The starting design is a 70-residue minibinder that lays two helices against a largely helical face of its target, an anti-sigma factor antagonist from Spirochaetia.

Target sequence: MDSISRNRKGDVDILTVKGNIQHTDSPVFEKELERTLEQGSRLIVLDLTAVQHICSSALGALISVKRRIRRHEGDVRIVTTAGDVLRVLQITLLDRVFLVFDNLDAAVHSYQVRGQGHETP

Starting binder sequence: MDDVSEIVRVLGYIQEKIERHPNSPHHGDLKSVAAELVKNVRDMVAEAGTEADRAEFRRILRRIAEAAAQ

On the binder's first helix, Ile7, Val10, Tyr13, Ile14 and Lys17 cover a mostly nonpolar patch formed by the target's Ile63, Thr92, Leu93 and Val97. The second helix runs from the target's Ile91 past Ser56 and Gly60 to Arg67. All structures and binding outcomes described here are computer predictions, not measurements. Each step is compared with the parent sequence, the best design up to that point.

The first step, V10F, enlarges a binder valine that rests on the target's Leu93 and Val97. The variant ranks worse and is set aside. It cannot be placed reliably on the target, but a plausible reading is that the ring needs more room than this site offers.

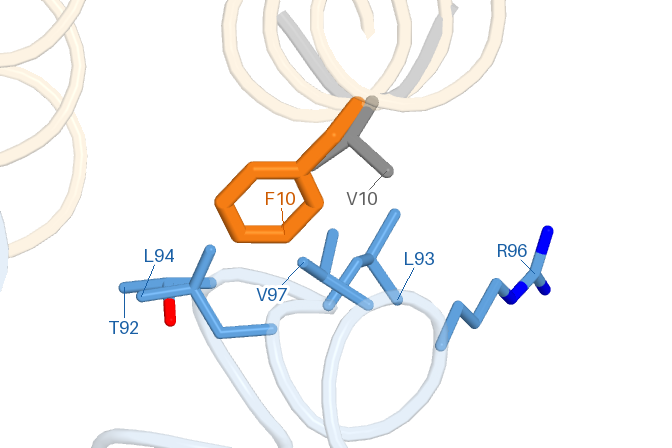
V10F laid onto the earlier design's pose, with the old side chain in gray, the new one in orange and target residues, including Leu93 and Val97, in blue. The close-ups each come from a single predicted structure, whose polar contacts are dashed; the text goes by what most predictions agree on, which may be fewer bonds.

L30V shortens a second-helix leucine that lies against the target's Ile91. The ranking is about the same, and leucine stays. Valine only grazes the target's Ile91 and Thr92. Contacts gained elsewhere, including a salt bridge from binder Glu47 to target Arg71, may offset the looser fit.

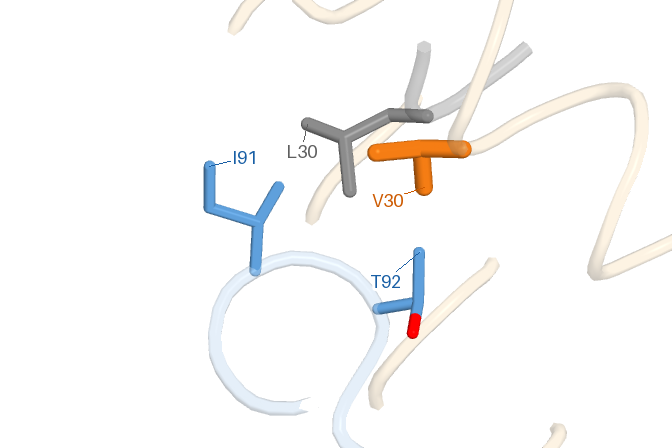
L30V beside the target's Ile91 and Thr92.

With L37I, a binder leucine touching the target's Ile63 becomes its isomer. Predicted binding is essentially unchanged, so the parent sequence stands. Isoleucine meets the same partner, suggesting that this contact tolerates either branching pattern.

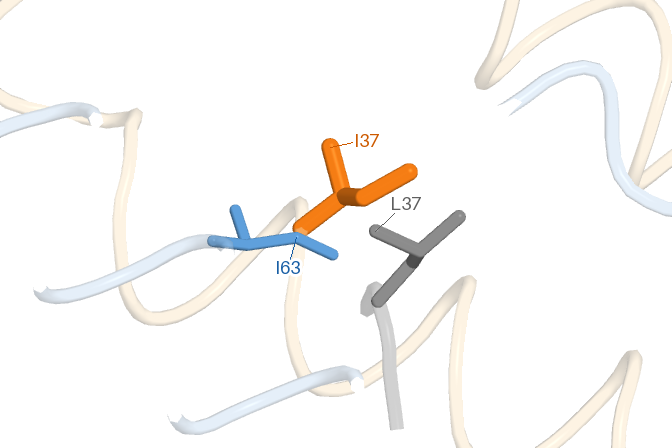
L37I and the target's Ile63.

The replacement K17V removes a first-helix lysine that leans on the target's Leu93. It is predicted to impair binding and is dropped. No dependable arrangement of the complex emerges. Lysine has a long hydrocarbon stem beneath its charge, and valine may lack that reach.

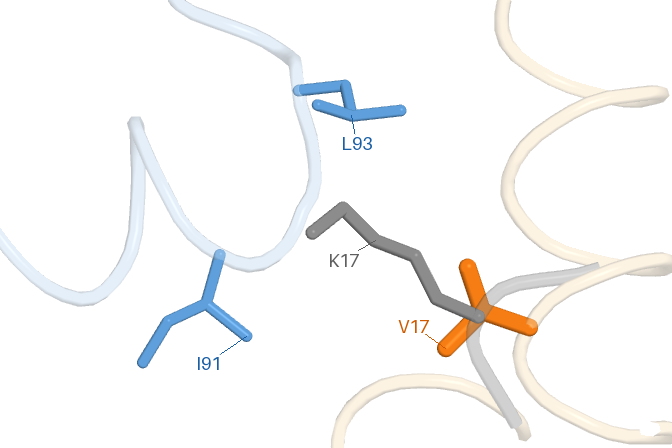
K17V near the target's Ile91 and Leu93.

V33F puts a ring in place of the binder valine that sits on the target's Thr92. This step ranks worse, and valine is retained. The variant's position on the target is uncertain, so crowding at the middle of the second helix is only a likely explanation.

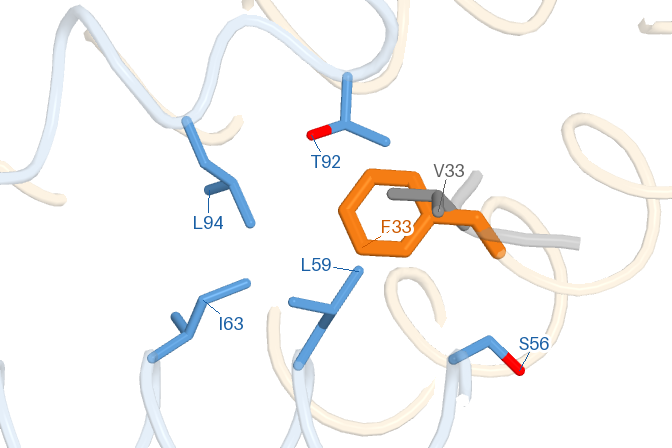
V33F among the target's Ser56, Leu59, Ile63, Thr92 and Leu94.

Farther along that helix, E47P replaces a glutamate that just brushes the target's Arg67. Predicted binding suffers, and the replacement is discarded. There is no trustworthy complex to inspect, but proline lacks the backbone hydrogen-bond donor that a helix uses, and distortion could matter more than the slight contact at stake.

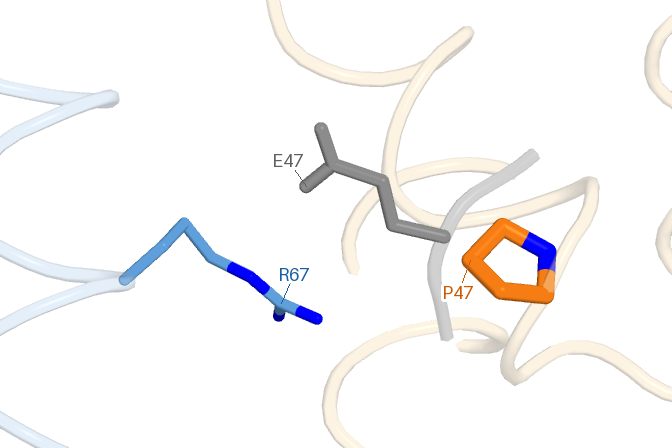
E47P next to the target's Arg67.

D3F exchanges a binder aspartate, which lies against the target's Arg70 and forms a salt bridge with it, for phenylalanine. The variant ranks better and becomes the parent sequence. The ring contacts the target's Lys66, Arg67, Arg70 and Val97. Elsewhere, binder Asn40 gains a hydrogen bond to the backbone of target Ser64, and binder Glu47 pairs with target Arg71. Although this corner of the target is positively charged, the stems of its basic side chains apparently offer a good surface for a nonpolar ring.

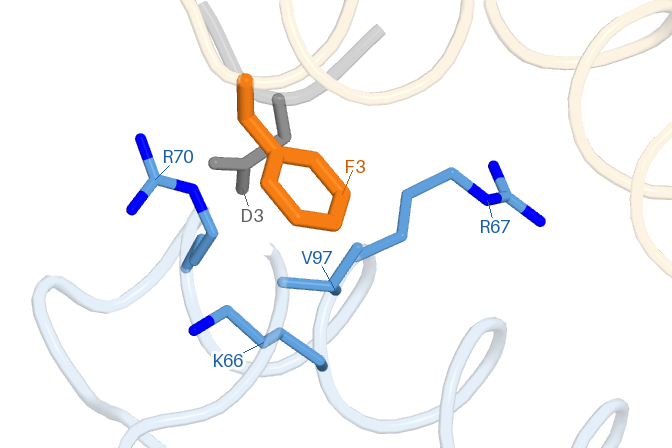
D3F with the target's Lys66, Arg67, Arg70 and Val97.

F3K then substitutes lysine for that ring, amid the same basic residues and Val97 of the target. It ranks worse, so Phe3 remains in the binder. No clear binding mode is found. Lysine probably gives up the broad packing surface while bringing a positive charge close to others.

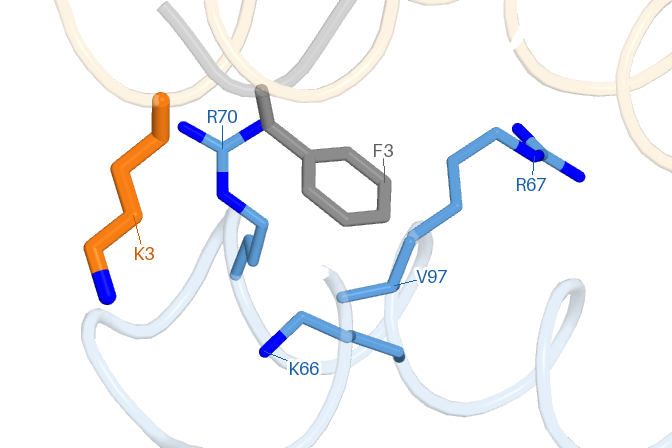
F3K facing the target's Lys66, Arg67, Arg70 and Val97.

The next step combines F3P with N40I. It removes both the binder's ring at the basic patch and an asparagine that touches the target's Ile63 and hydrogen-bonds to the backbone of Ser64. The pair ranks far worse and is not kept. The modelled complex is unreliable. Lost packing, a lost hydrogen bond and proline's backbone constraints could each contribute, and their shares cannot be separated.

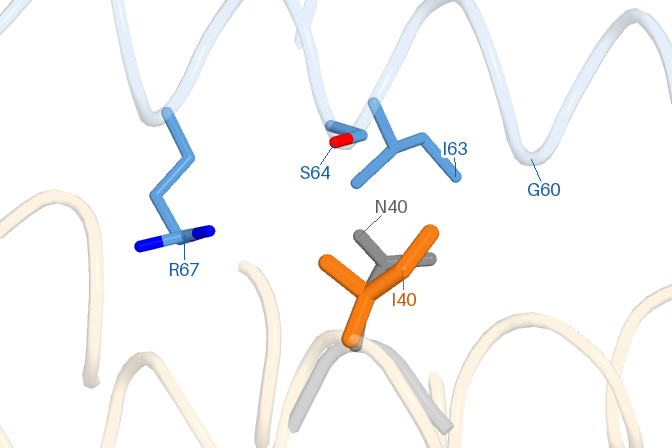
N40I near the target's Gly60, Ile63, Ser64 and Arg67.

In the loop between the binder's first two helices, H26F changes a histidine that rests on the target's Ile91. The ranking hardly moves, and histidine is retained. Phenylalanine keeps that contact and also reaches the target's Arg87, so an added contact need not bring a predicted gain.

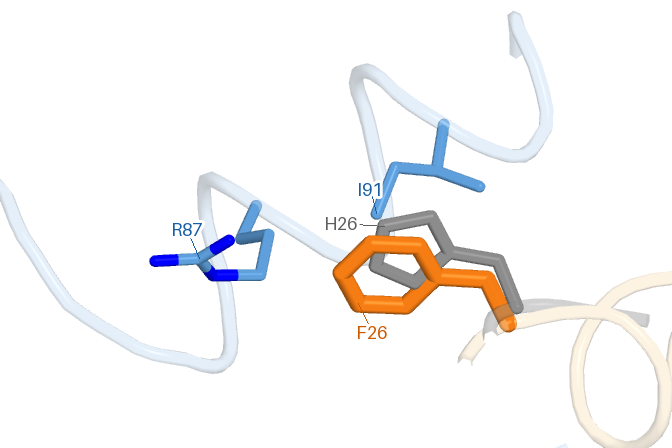
H26F beside the target's Arg87 and Ile91.

F3H and M44E together alter the binder's ring at the basic patch and a methionine lying along the target's Arg67. They are predicted to impair binding severely, and neither is carried forward. The variant has no well-defined placement. Glutamate might seem a natural partner for arginine, but both replacements make nonpolar side chains more polar, and either could weaken the packing.

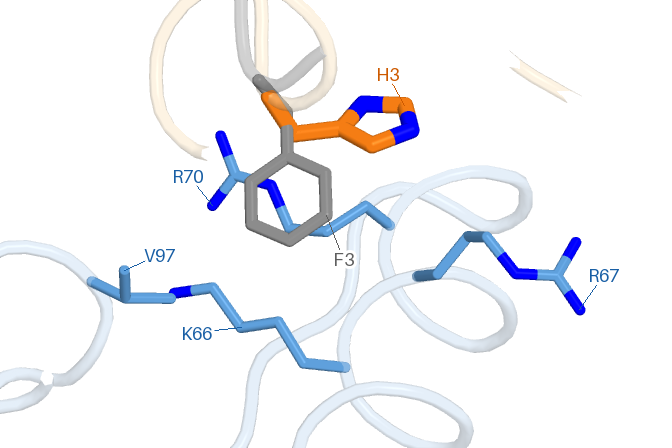
F3H with the target's Lys66, Arg67, Arg70 and Val97.

Another pairing, F3G with H26W, removes the side chain facing the basic patch and enlarges the loop residue on the target's Ile91. This variant ranks far worse, leaving the parent sequence as it is. Its contacts cannot be read with confidence. Glycine offers no side chain for packing and tends to loosen helices, though the tryptophan may share the blame.

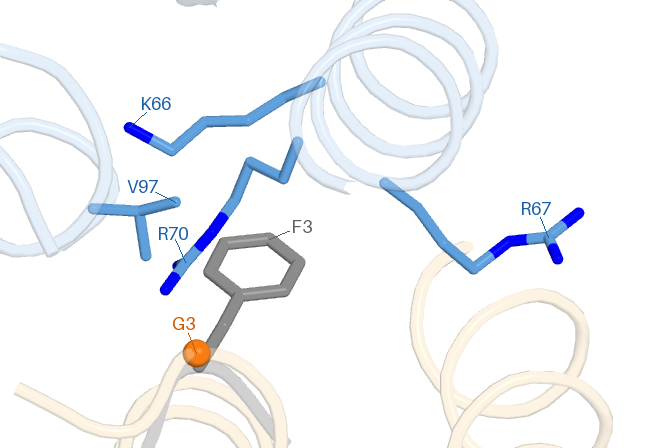
F3G opposite the target's Lys66, Arg67, Arg70 and Val97.

D29W replaces a second-helix aspartate that scarcely reaches the target's Val88 and Thr92. It is predicted to improve binding and joins the parent sequence. Tryptophan spreads over the target's Cys55, Ser56, Leu59 and Val88, while binder Glu36 loses contact with target Gly60. The gain probably comes from covering a partly hydrophobic surface that the short, charged aspartate leaves unused.

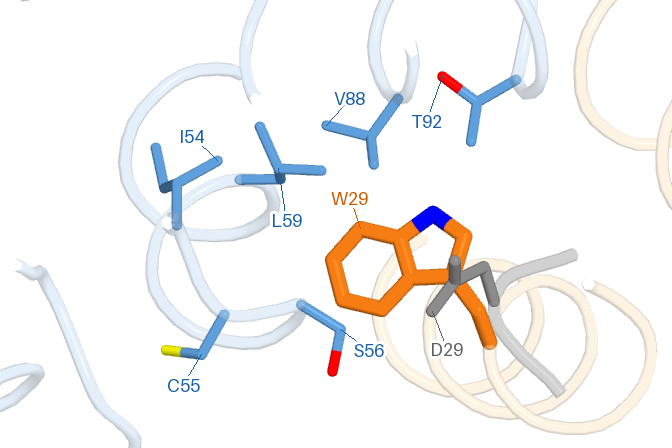
D29W among the target's Cys55, Ser56, Leu59, Val88 and Thr92.

Y13E and N40R change both helices at once. The binder's tyrosine lies on the target's Leu93, and its asparagine touches target Ile63 and hydrogen-bonds to the backbone of Gly60 and Ser64. The combination ranks far better, and both replacements are adopted. Binder Glu13 still touches target Leu93 and adds a salt bridge to Arg96. Binder Arg40 pairs with the target's Glu30, lies over Gly60 and hydrogen-bonds to Ser64. The binder's Phe3 and Met44 also gain contact with target Ile63. Complementary charges around the nonpolar patch are a likely cause, but neither replacement can be credited alone.

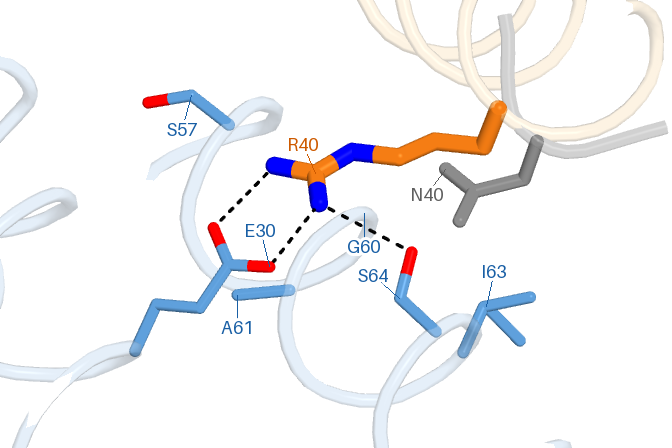
N40R with the target's Glu30, Gly60, Ile63 and Ser64.

W29L trims the binder tryptophan, which now touches the target's Leu59, Val88 and Thr92. The smaller residue ranks better and is carried forward. Leucine settles against the target's Val88, Ile91 and Thr92. With tryptophan ahead of aspartate and leucine ahead of tryptophan, the site seems to reward nonpolar character, and fit more than sheer size.

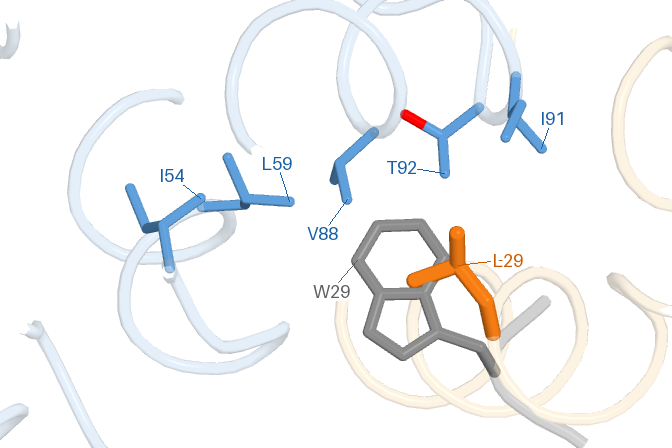
W29L near the target's Leu59, Val88, Ile91 and Thr92.

F3W enlarges the binder ring that spans the target's Ile63, Val97 and basic patch, while V33N changes the valine on target Ser56 and Thr92. Together they rank far worse, and both are dropped. Tryptophan keeps the ring's partners, and asparagine still touches target Thr92. Binder Asn33 and Ser32 both hydrogen-bond to target Ser56, but binder Glu47 loses a salt bridge to target Arg67. These contacts do not readily explain so large a fall, though burying a polar amide or accommodating the larger ring may be costly.

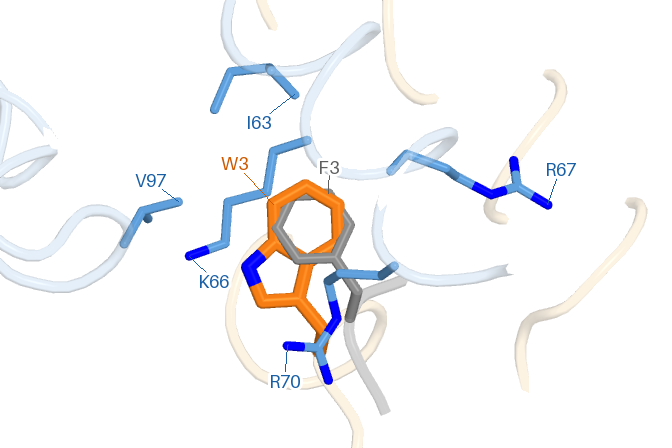
F3W with the target's Ile63, Lys66, Arg67, Arg70 and Val97.

K17M replaces the binder lysine that rests on the target's Leu93 and now also hydrogen-bonds to the backbone of Ile91. Predicted binding stays about level, and lysine is kept. Methionine loses the hydrogen bond but preserves the contact with target Leu93, which binder Glu13 also touches in this variant. Given the earlier result with valine, length appears to matter more here than charge.

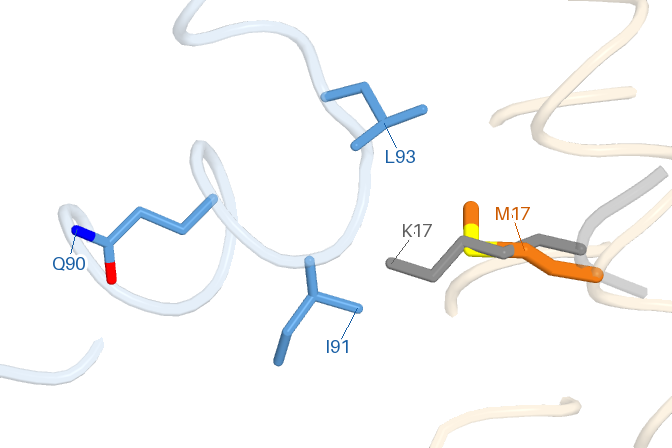
K17M beside the target's Gln90, Ile91 and Leu93.

The best design overall is the one reached with W29L, which differs from the start by D3F, Y13E, D29L and N40R. It ranks far better than the starting design, and its interface is predicted with confidence.

Final binder sequence: MDFVSEIVRVLGEIQEKIERHPNSPHHGLLKSVAAELVKRVRDMVAEAGTEADRAEFRRILRRIAEAAAQ

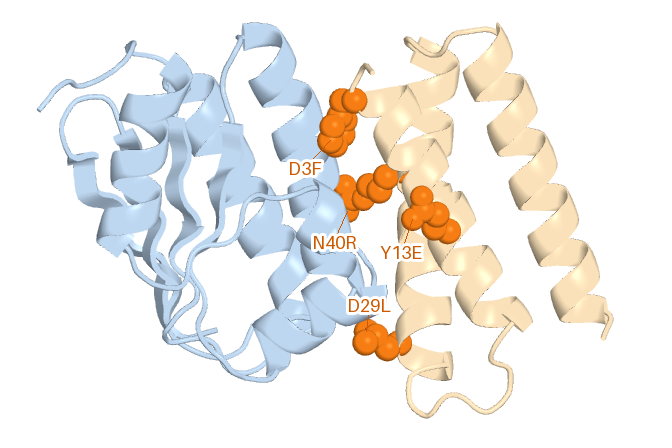
The final complex, with the target in pale blue, the binder in pale orange and the side chains that differ from the start as orange spheres.

For this target, the predictions favor a centre of modestly sized aliphatic side chains. The binder's Ile7, Val10, Ile14, Leu29, Leu30, Val33 and Leu37 cover the target's Ile63, Val88, Ile91, Thr92, Leu93 and Val97. Phenylalanine is preferred at binder position 3, against the target's Lys66, Arg67 and Arg70, with Met44 of the binder nearby, and a long, flexible side chain suits position 17. Around this centre, the predictions favor matched charges: binder Glu13 and Arg40, tested only together, face target Arg96 and Glu30, and binder Glu47 meets target Arg67 and Arg71.

Modest replacements at binder positions 26, 30 and 37 make little difference. The predictions disfavor phenylalanine at 10 or 33, lysine at 3, valine at 17 and proline at 47, as well as every tested combination that gives up the binder's Phe3.